# Replacements in a minibinder against histidinol-phosphatase

The target was histidinol-phosphatase from Erysipelotrichales.

Target sequence: MYEPEFYEANTDEDVLRYANLIRKACEKGLPDIIAHPDLFMFSKPQWTPACEEAARIICQSACDAGIPIEINLNGLKYGKRQIGEEWRYTYPYRAFWKVAEQYPVDVVYGLDAHTPEKYADKKCFEIVDHEIVYGLNLHKRTKLMFEKKL

Starting binder: VDFDDDLYLLVRRDPDFGGKYLDAYLVLTDPDGKPFAVAFRMRPERFPGIVIDKKGNASFADPDDDDDDDLAVLRARLPLAAR

Here is the predicted structure of the unmutated complex.
């Protein structure tokens, strides 16, 4: 069994391949939540028309499947880094979420549940709210993230 | 779960969302080598043959089942999605 590797390629073709594999997973009925859908920006030097198309594919697939997409806070743990001409987190990436607000897709926050008591949880929410998704009309379902009961 | 010959589903229990979901990857293999994967969350009740141990690792309840494209339980998640 090989280990999966994170998405290292930064070409438009690989971005579309990423989105189409998510679409395939949704068509097979597999996901209940699409994790860090903007992961294709991890090492992508710039947002391109292919990135726009990939975001639309992912958001439409989530809508068709009736499932939420995730703003994943774990991307913040590596801090900002130079990617192309930007000093930024690998994810979340704002341009993806500007596409997402155009869809009736629900959005949830994802974080490591083993560290719900850490100050970093609140700080990470504040970073995302102020730097990534400020001013966007996302259909947030943050209730799931803060509930303690099963 | 029914998979194409070049696709695999890998599953691990993830403590995100209060432990209600599995952390899952749909993996595309290229015959010449390098895997390419996307991550998502799944509810465990959709795969009743999957057993989750105390450490959060998923496996099939009957490991002697046939050669379908069932997952090996892996701790190796994509670093970007991993804890």
């Amino acid at each position: 069994m090989y280990e999966p590797e994170f998405y290292e390629a930064n070409t438009d073709e690989d971005v579309l391949r990423y989105a189409n594999l998510i679409r395939k997973a949704c068509e097979k009925g597999l996901p209940d939540i699409i994790a860090h859908p903007d992961l294709f920006m991890f090492s992508k030097p710039q947002w391109t028309p292919a990135c726009e198309e990939a975001a639309r594919i992912i958001c439409q697939s989530a809508c068709d499947a009736g499932i939420p997409i995730e703003i994943n806070l774990n991307g913040l743990k590596y801090g900002k880094r130079q990617i192309g001409e930007e000093w930024r987190y690998t994810y979340p990436y704002r341009a993806f979420w500007k596409v997402a607000e155009q869809y009736p897709v629900d959005v949830v926050y994802g974080l490591d549940a083993h560290t719900p008591e850490k100050y970093a949880d609140k700080k990470c929410f504040e970073i995302v709210d102020h730097e990534i998704v400020y001013g966007l009309n996302l259909h947030k379902r943050t209730k799931l993230m803060f509930e303690k009961k099963l | 779960v029914d998979f194409d010959d070049d696709l695999y589903l890998l599953v691990r229990r993830d403590p995100d969302f209060g432990g209600k979901y599995l952390d899952a990857y749909l993996v595309l293999t290229d015959p010449d080598g390098k895997p390419f994967a996307v991550a998502f969350r799944m509810r465990p009740e959709r795969f009743p043959g999957i057993v989750i141990d105390k450490k959060g690792n998923a496996s099939f309840a009957d490991p002697d089942d046939d050669d379908d494209d069932d997952l090996a339980v892996l701790r190796a998640r994509l670093p970007l999605a991993a804890r």

Nothing was measured experimentally; all structures and binding effects are computational predictions.

## The first strand and the loops

Introducing L10V and A82I into the binder left its predicted affinity about unchanged, so the starting design remained the reference. On the binder's first strand, the shorter valine lost leucine's contact with target M1, while loop residue I82 reached target K28. These changes may have offset each other, but neither was tested alone.

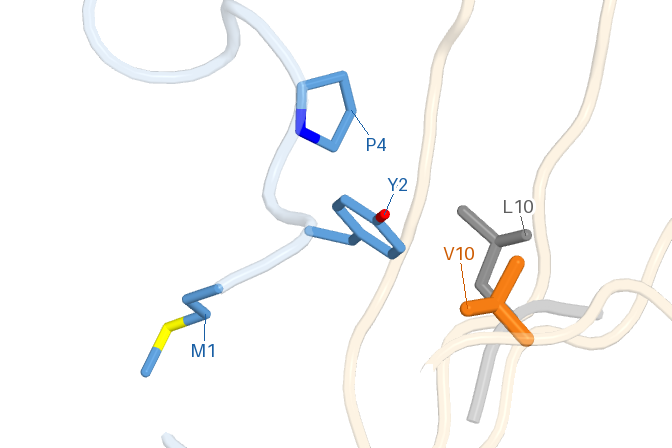
L10V near target M1, Y2 and P4, with the old side chain gray, the new one orange and target residues blue. The close-ups each come from a single predicted structure, whose polar contacts are dashed; only those that persist from model to model count as bonds in the text.

The K20I candidate's predicted affinity rose above the reference, and it became the new reference. Neither lysine nor isoleucine at this loop position held a steady target contact. Elsewhere, binder L26, F36 and A37 gained contacts with target K24, F6 and P4, respectively, so the benefit may have been indirect.

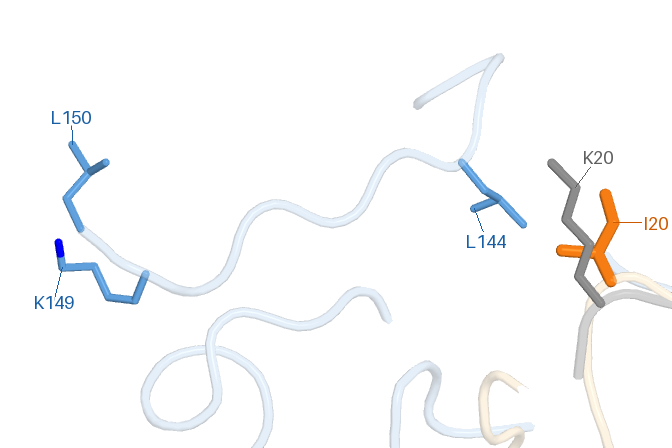
K20I with target L144, K149 and L150.

## The second and third strands

For F36L, the prediction was weaker binding. On the third strand, phenylalanine had lain against target F6, R17, Y18 and L21. Leucine kept only F6, and the binder shifted position. The broad aromatic ring probably covered this helical surface in a way the smaller side chain could not.

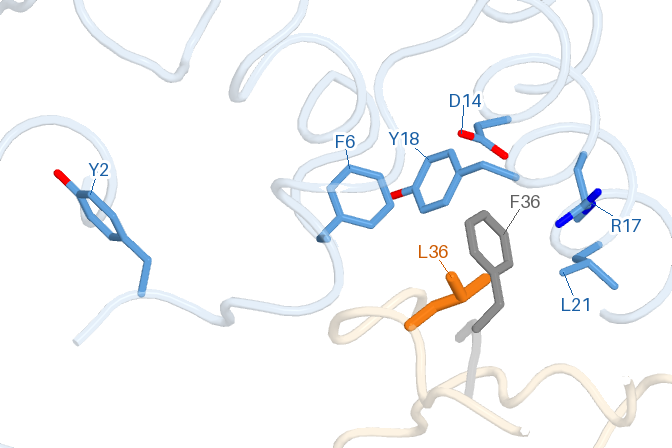
F36L with target F6, R17, Y18 and L21.

F40M appeared to diminish predicted affinity greatly. Binder F40, on the same strand, had nestled against target A25, L30 and P31. With methionine, the complex could not be modelled reliably, suggesting that a flexible chain was a poor substitute for the ring in this nonpolar patch.

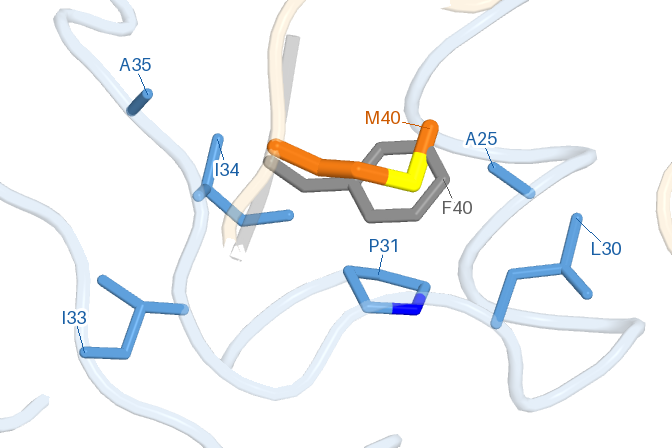
F40M with target A25, L30 and P31.

When A37P was put into the binder, predicted affinity fell sharply. Alanine had touched target P4, and the proline candidate had no dependable placement. Proline lacks a backbone NH and restricts backbone angles, so it may have distorted the third strand.

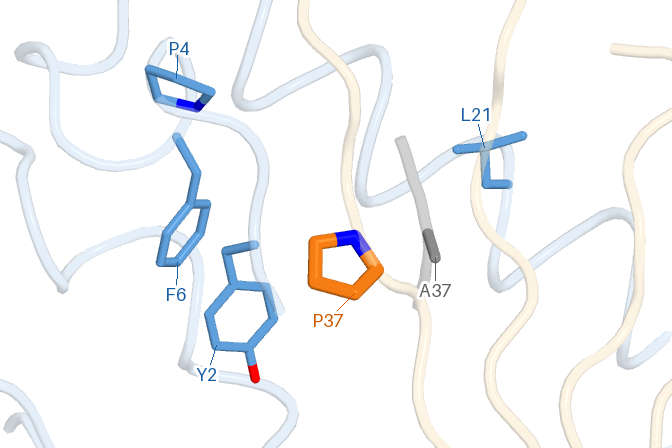
A37P with target Y2, P4, F6 and L21.

Introducing V27T and F40W greatly decreased predicted affinity, and no reliable complex emerged. Binder V27, on the second strand, had made no steady target contact. Tryptophan may have been too bulky for the site at target A25, L30 and P31, which together with F40M would suggest a close fit to phenylalanine. However, the threonine could also have contributed.

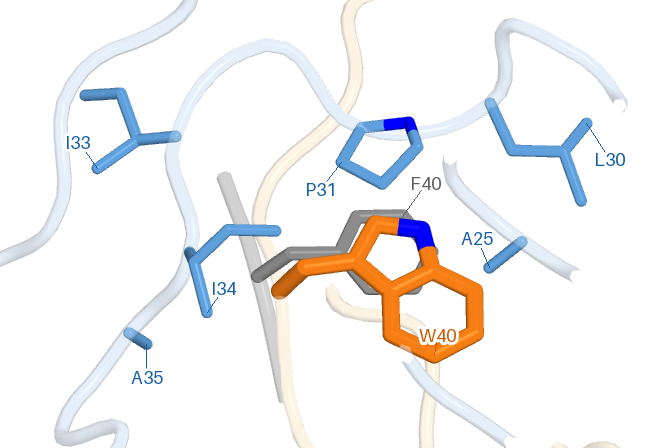
F40W with target A25, L30 and P31.

The A39W candidate's predicted affinity sank far below the reference. Binder A39 had formed a backbone-to-backbone hydrogen bond with target A35, and the candidate could not be placed with confidence. Where the main chains came so close, there was probably no room for an indole ring.

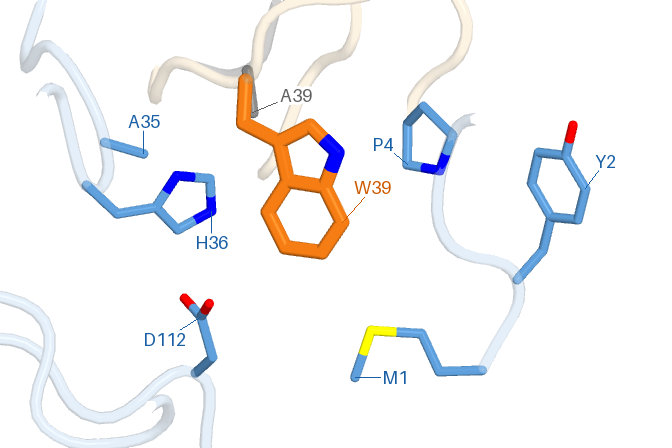
A39W with target A35, H36 and D112.

## Around the edges of the interface

For L7Q with K34R, binding was predicted to be about unchanged. On the first strand, leucine had rested against target K24, whereas glutamine only grazed L21, K24 and K28. On the third strand, arginine kept the positive charge but lost lysine's salt bridge to target E8. New contacts from binder V1 and D2 to target K28 may have compensated.

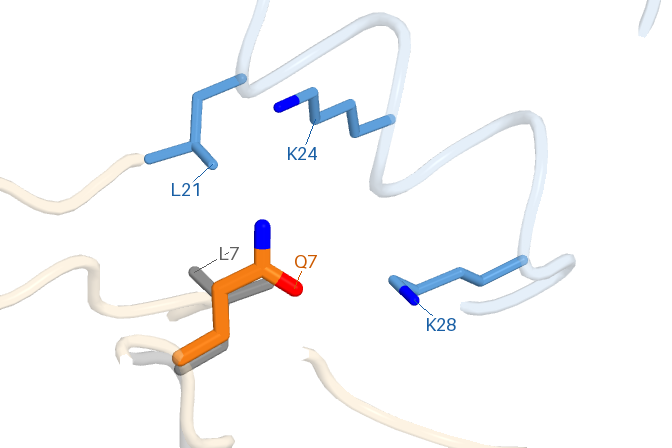
L7Q with target L21, K24 and K28.

D14H seemed to leave predicted affinity intact. The binder's loop aspartate had only brushed target A113 and H114, and histidine likewise brushed H114. Such a marginal contact probably made the side chain's charge unimportant.

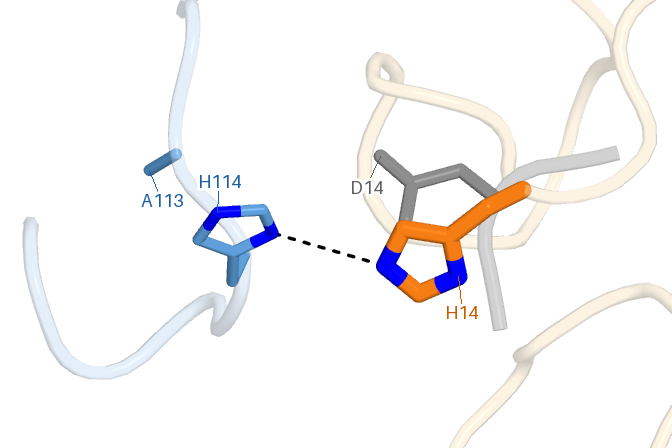
D14H with target A113 and H114.

With D14E and R46Q in the binder, predicted affinity held about level. Glutamate made no steady target contact. In another loop, glutamine preserved arginine's hydrogen bond to the backbone of target G29 and exchanged the salt bridge to target D32 for a hydrogen bond. A neutral donor apparently sufficed there, though neither replacement was carried forward.

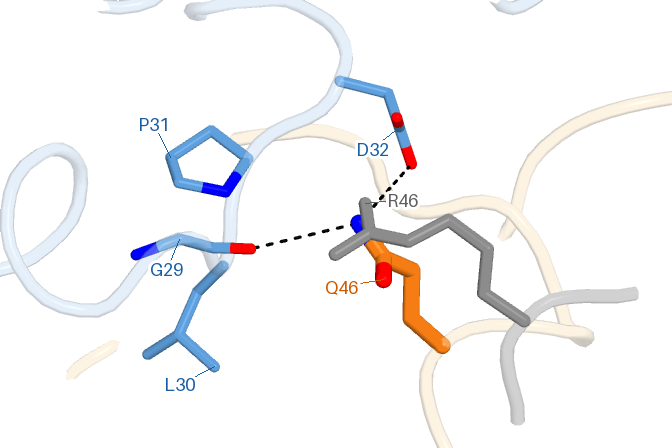
R46Q with target G29 and D32.

## The sheet and its adjoining loop

Introducing M42N greatly decreased predicted affinity and left the binder without a reliable placement. This third-strand methionine had only lightly touched target L30 and D32, so its contacts did not explain the size of the loss. Asparagine, which is polar and less suited to strands, may have unsettled the binder's own structure.

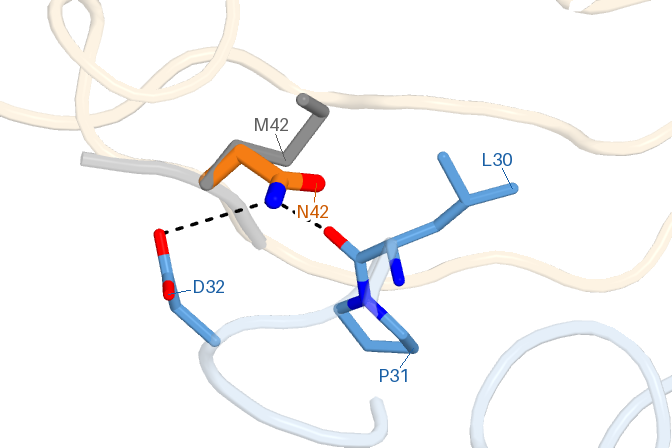
M42N with target L30, P31 and D32.

The candidate carrying F17P and Y25Q had a predicted affinity above the reference and took its place. In the loop, phenylalanine's contact with target A113 gave way to a proline with no steady contact in this model. On the second strand, tyrosine had only skimmed target E3 and P4, whereas glutamine lay against M1 and Y2 and hydrogen-bonded to the Y2 backbone. Binder L10 and A37 also gained contacts with this end of the target. A better hold on the N-terminus was a plausible cause, but the credit belonged to the pair.

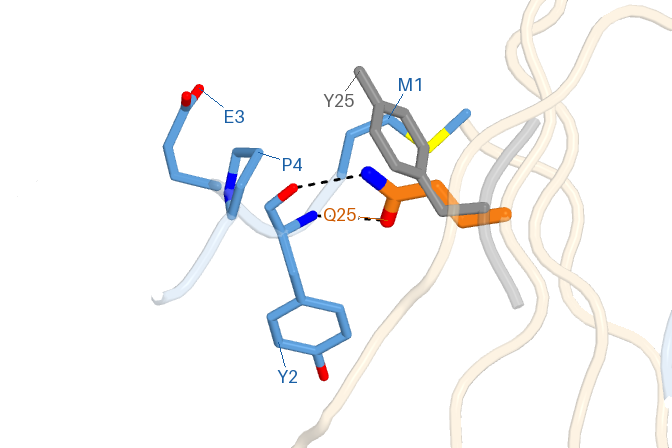
Y25Q with target M1, Y2, E3 and P4.

For I20E, the prediction was essentially unchanged binding, and isoleucine was retained. It had barely reached target L144, and glutamate made no steady contact. The earlier gain at this position therefore probably owed little to hydrophobic contact; removing the lysine may have mattered more.

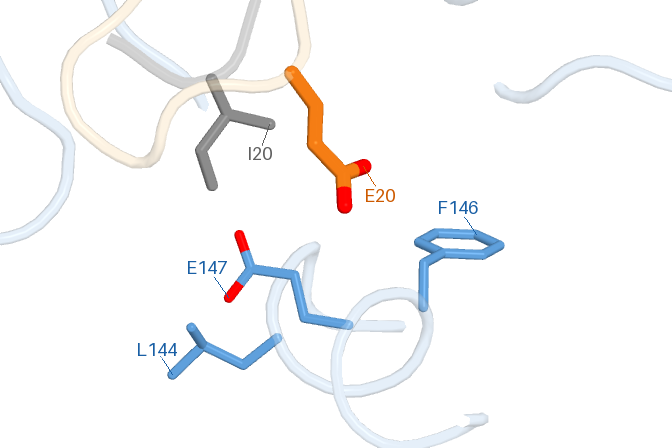
I20E with target L144, F146 and E147.

L10R appeared to diminish predicted affinity. Leucine had by now been lying against target M1 and Y2. Arginine held neither, and binder Q25 lost its M1 contact and its hydrogen bond to Y2. Valine had been tolerated earlier, alongside A82I, so the cost may have reflected the charge or the newer contacts around the target's N-terminus.

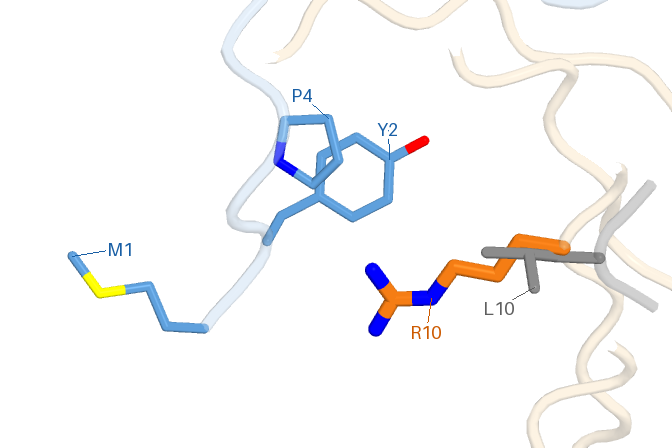
L10R with target M1, Y2 and P4.

When L28E was put into the binder, predicted affinity rose greatly, and this candidate became the reference. The second-strand leucine had touched target L21. Glutamate kept that contact and added salt bridges to R17 and K24, which flank L21 on the same helix. Its methylene groups probably preserved the nonpolar fit while its carboxylate complemented the positive charges.

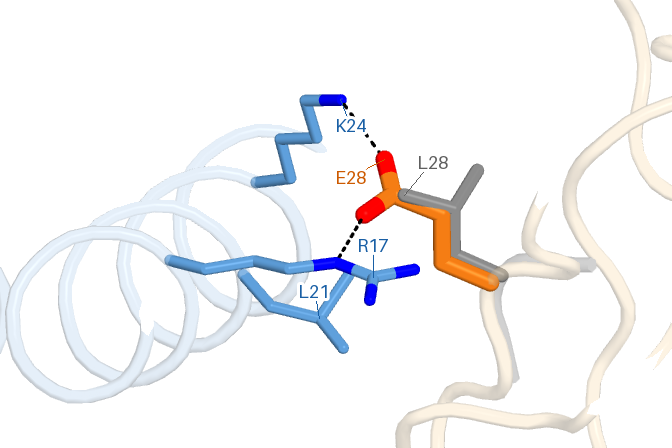
L28E with target R17, L21 and K24.

Introducing P15A greatly decreased predicted affinity. Neither residue at this loop position held a steady target contact, yet binder L10 lost target M1 and Y2, and binder Y8 lost its hydrogen bond to Y2. Proline's rigidity may have shaped the loop and thereby positioned the first strand.

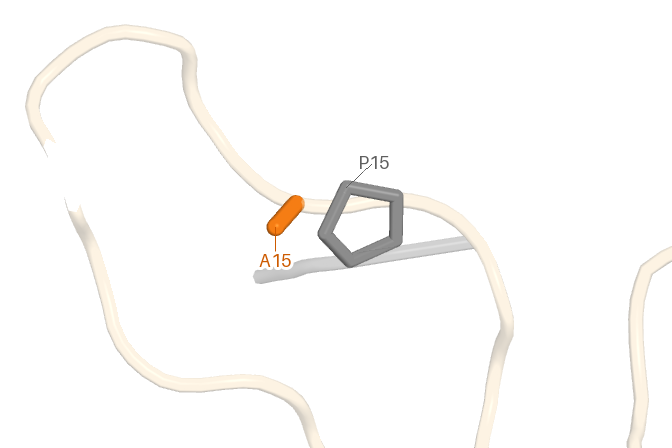
P15A, with no target residue close enough to be drawn.

## The resulting complex

The best design carried F17P, K20I, Y25Q and L28E. It was predicted to bind far better than the starting design, with a confidently modelled interface.

Final binder: VDFDDDLYLLVRRDPDPGGIYLDAQLVETDPDGKPFAVAFRMRPERFPGIVIDKKGNASFADPDDDDDDDLAVLRARLPLAAR

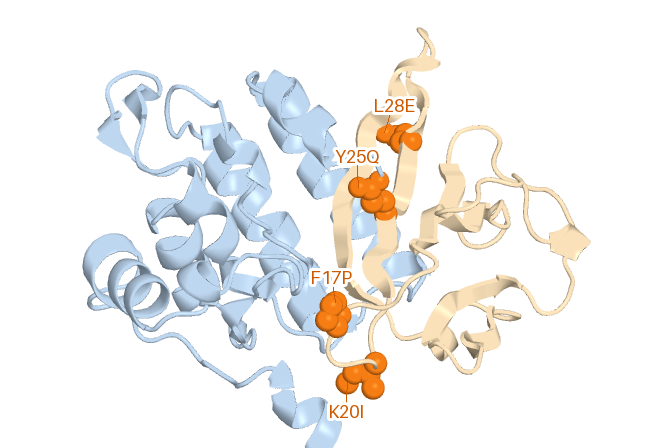
The whole final complex, with the target pale blue, the binder pale orange and side chains that differ from the start as orange spheres.

## What the target wants

The predictions favored an intact third strand, with binder A39 hydrogen-bonding through its backbone to target A35, and binder R41 to target D32 and I33. Phenylalanine suited binder position 36, against target R17 and Y18, and position 40, against target A25, L30 and P31. Binder V38 on target Y18, L21 and I22, and the salt bridge from binder R41 to target E70, were also present but were never varied.

Around this core, the predictions favored glutamate at binder position 28, between target R17 and K24. At the target's M1 and Y2, they favored a nonpolar residue at binder position 10 and glutamine at 25, the latter tested only with proline at 17. A hydrogen-bond donor at binder position 46 appeared sufficient for target G29 and D32. Binder position 14 was permissive, and position 20 did better with isoleucine or glutamate than with lysine.

The predictions argued against replacing either of those phenylalanines, and against proline at binder position 37, bulk at 39, asparagine at 42 and arginine at 10. They also favored keeping binder P15 and M42, whose replacement was costly despite their slight contact with the target.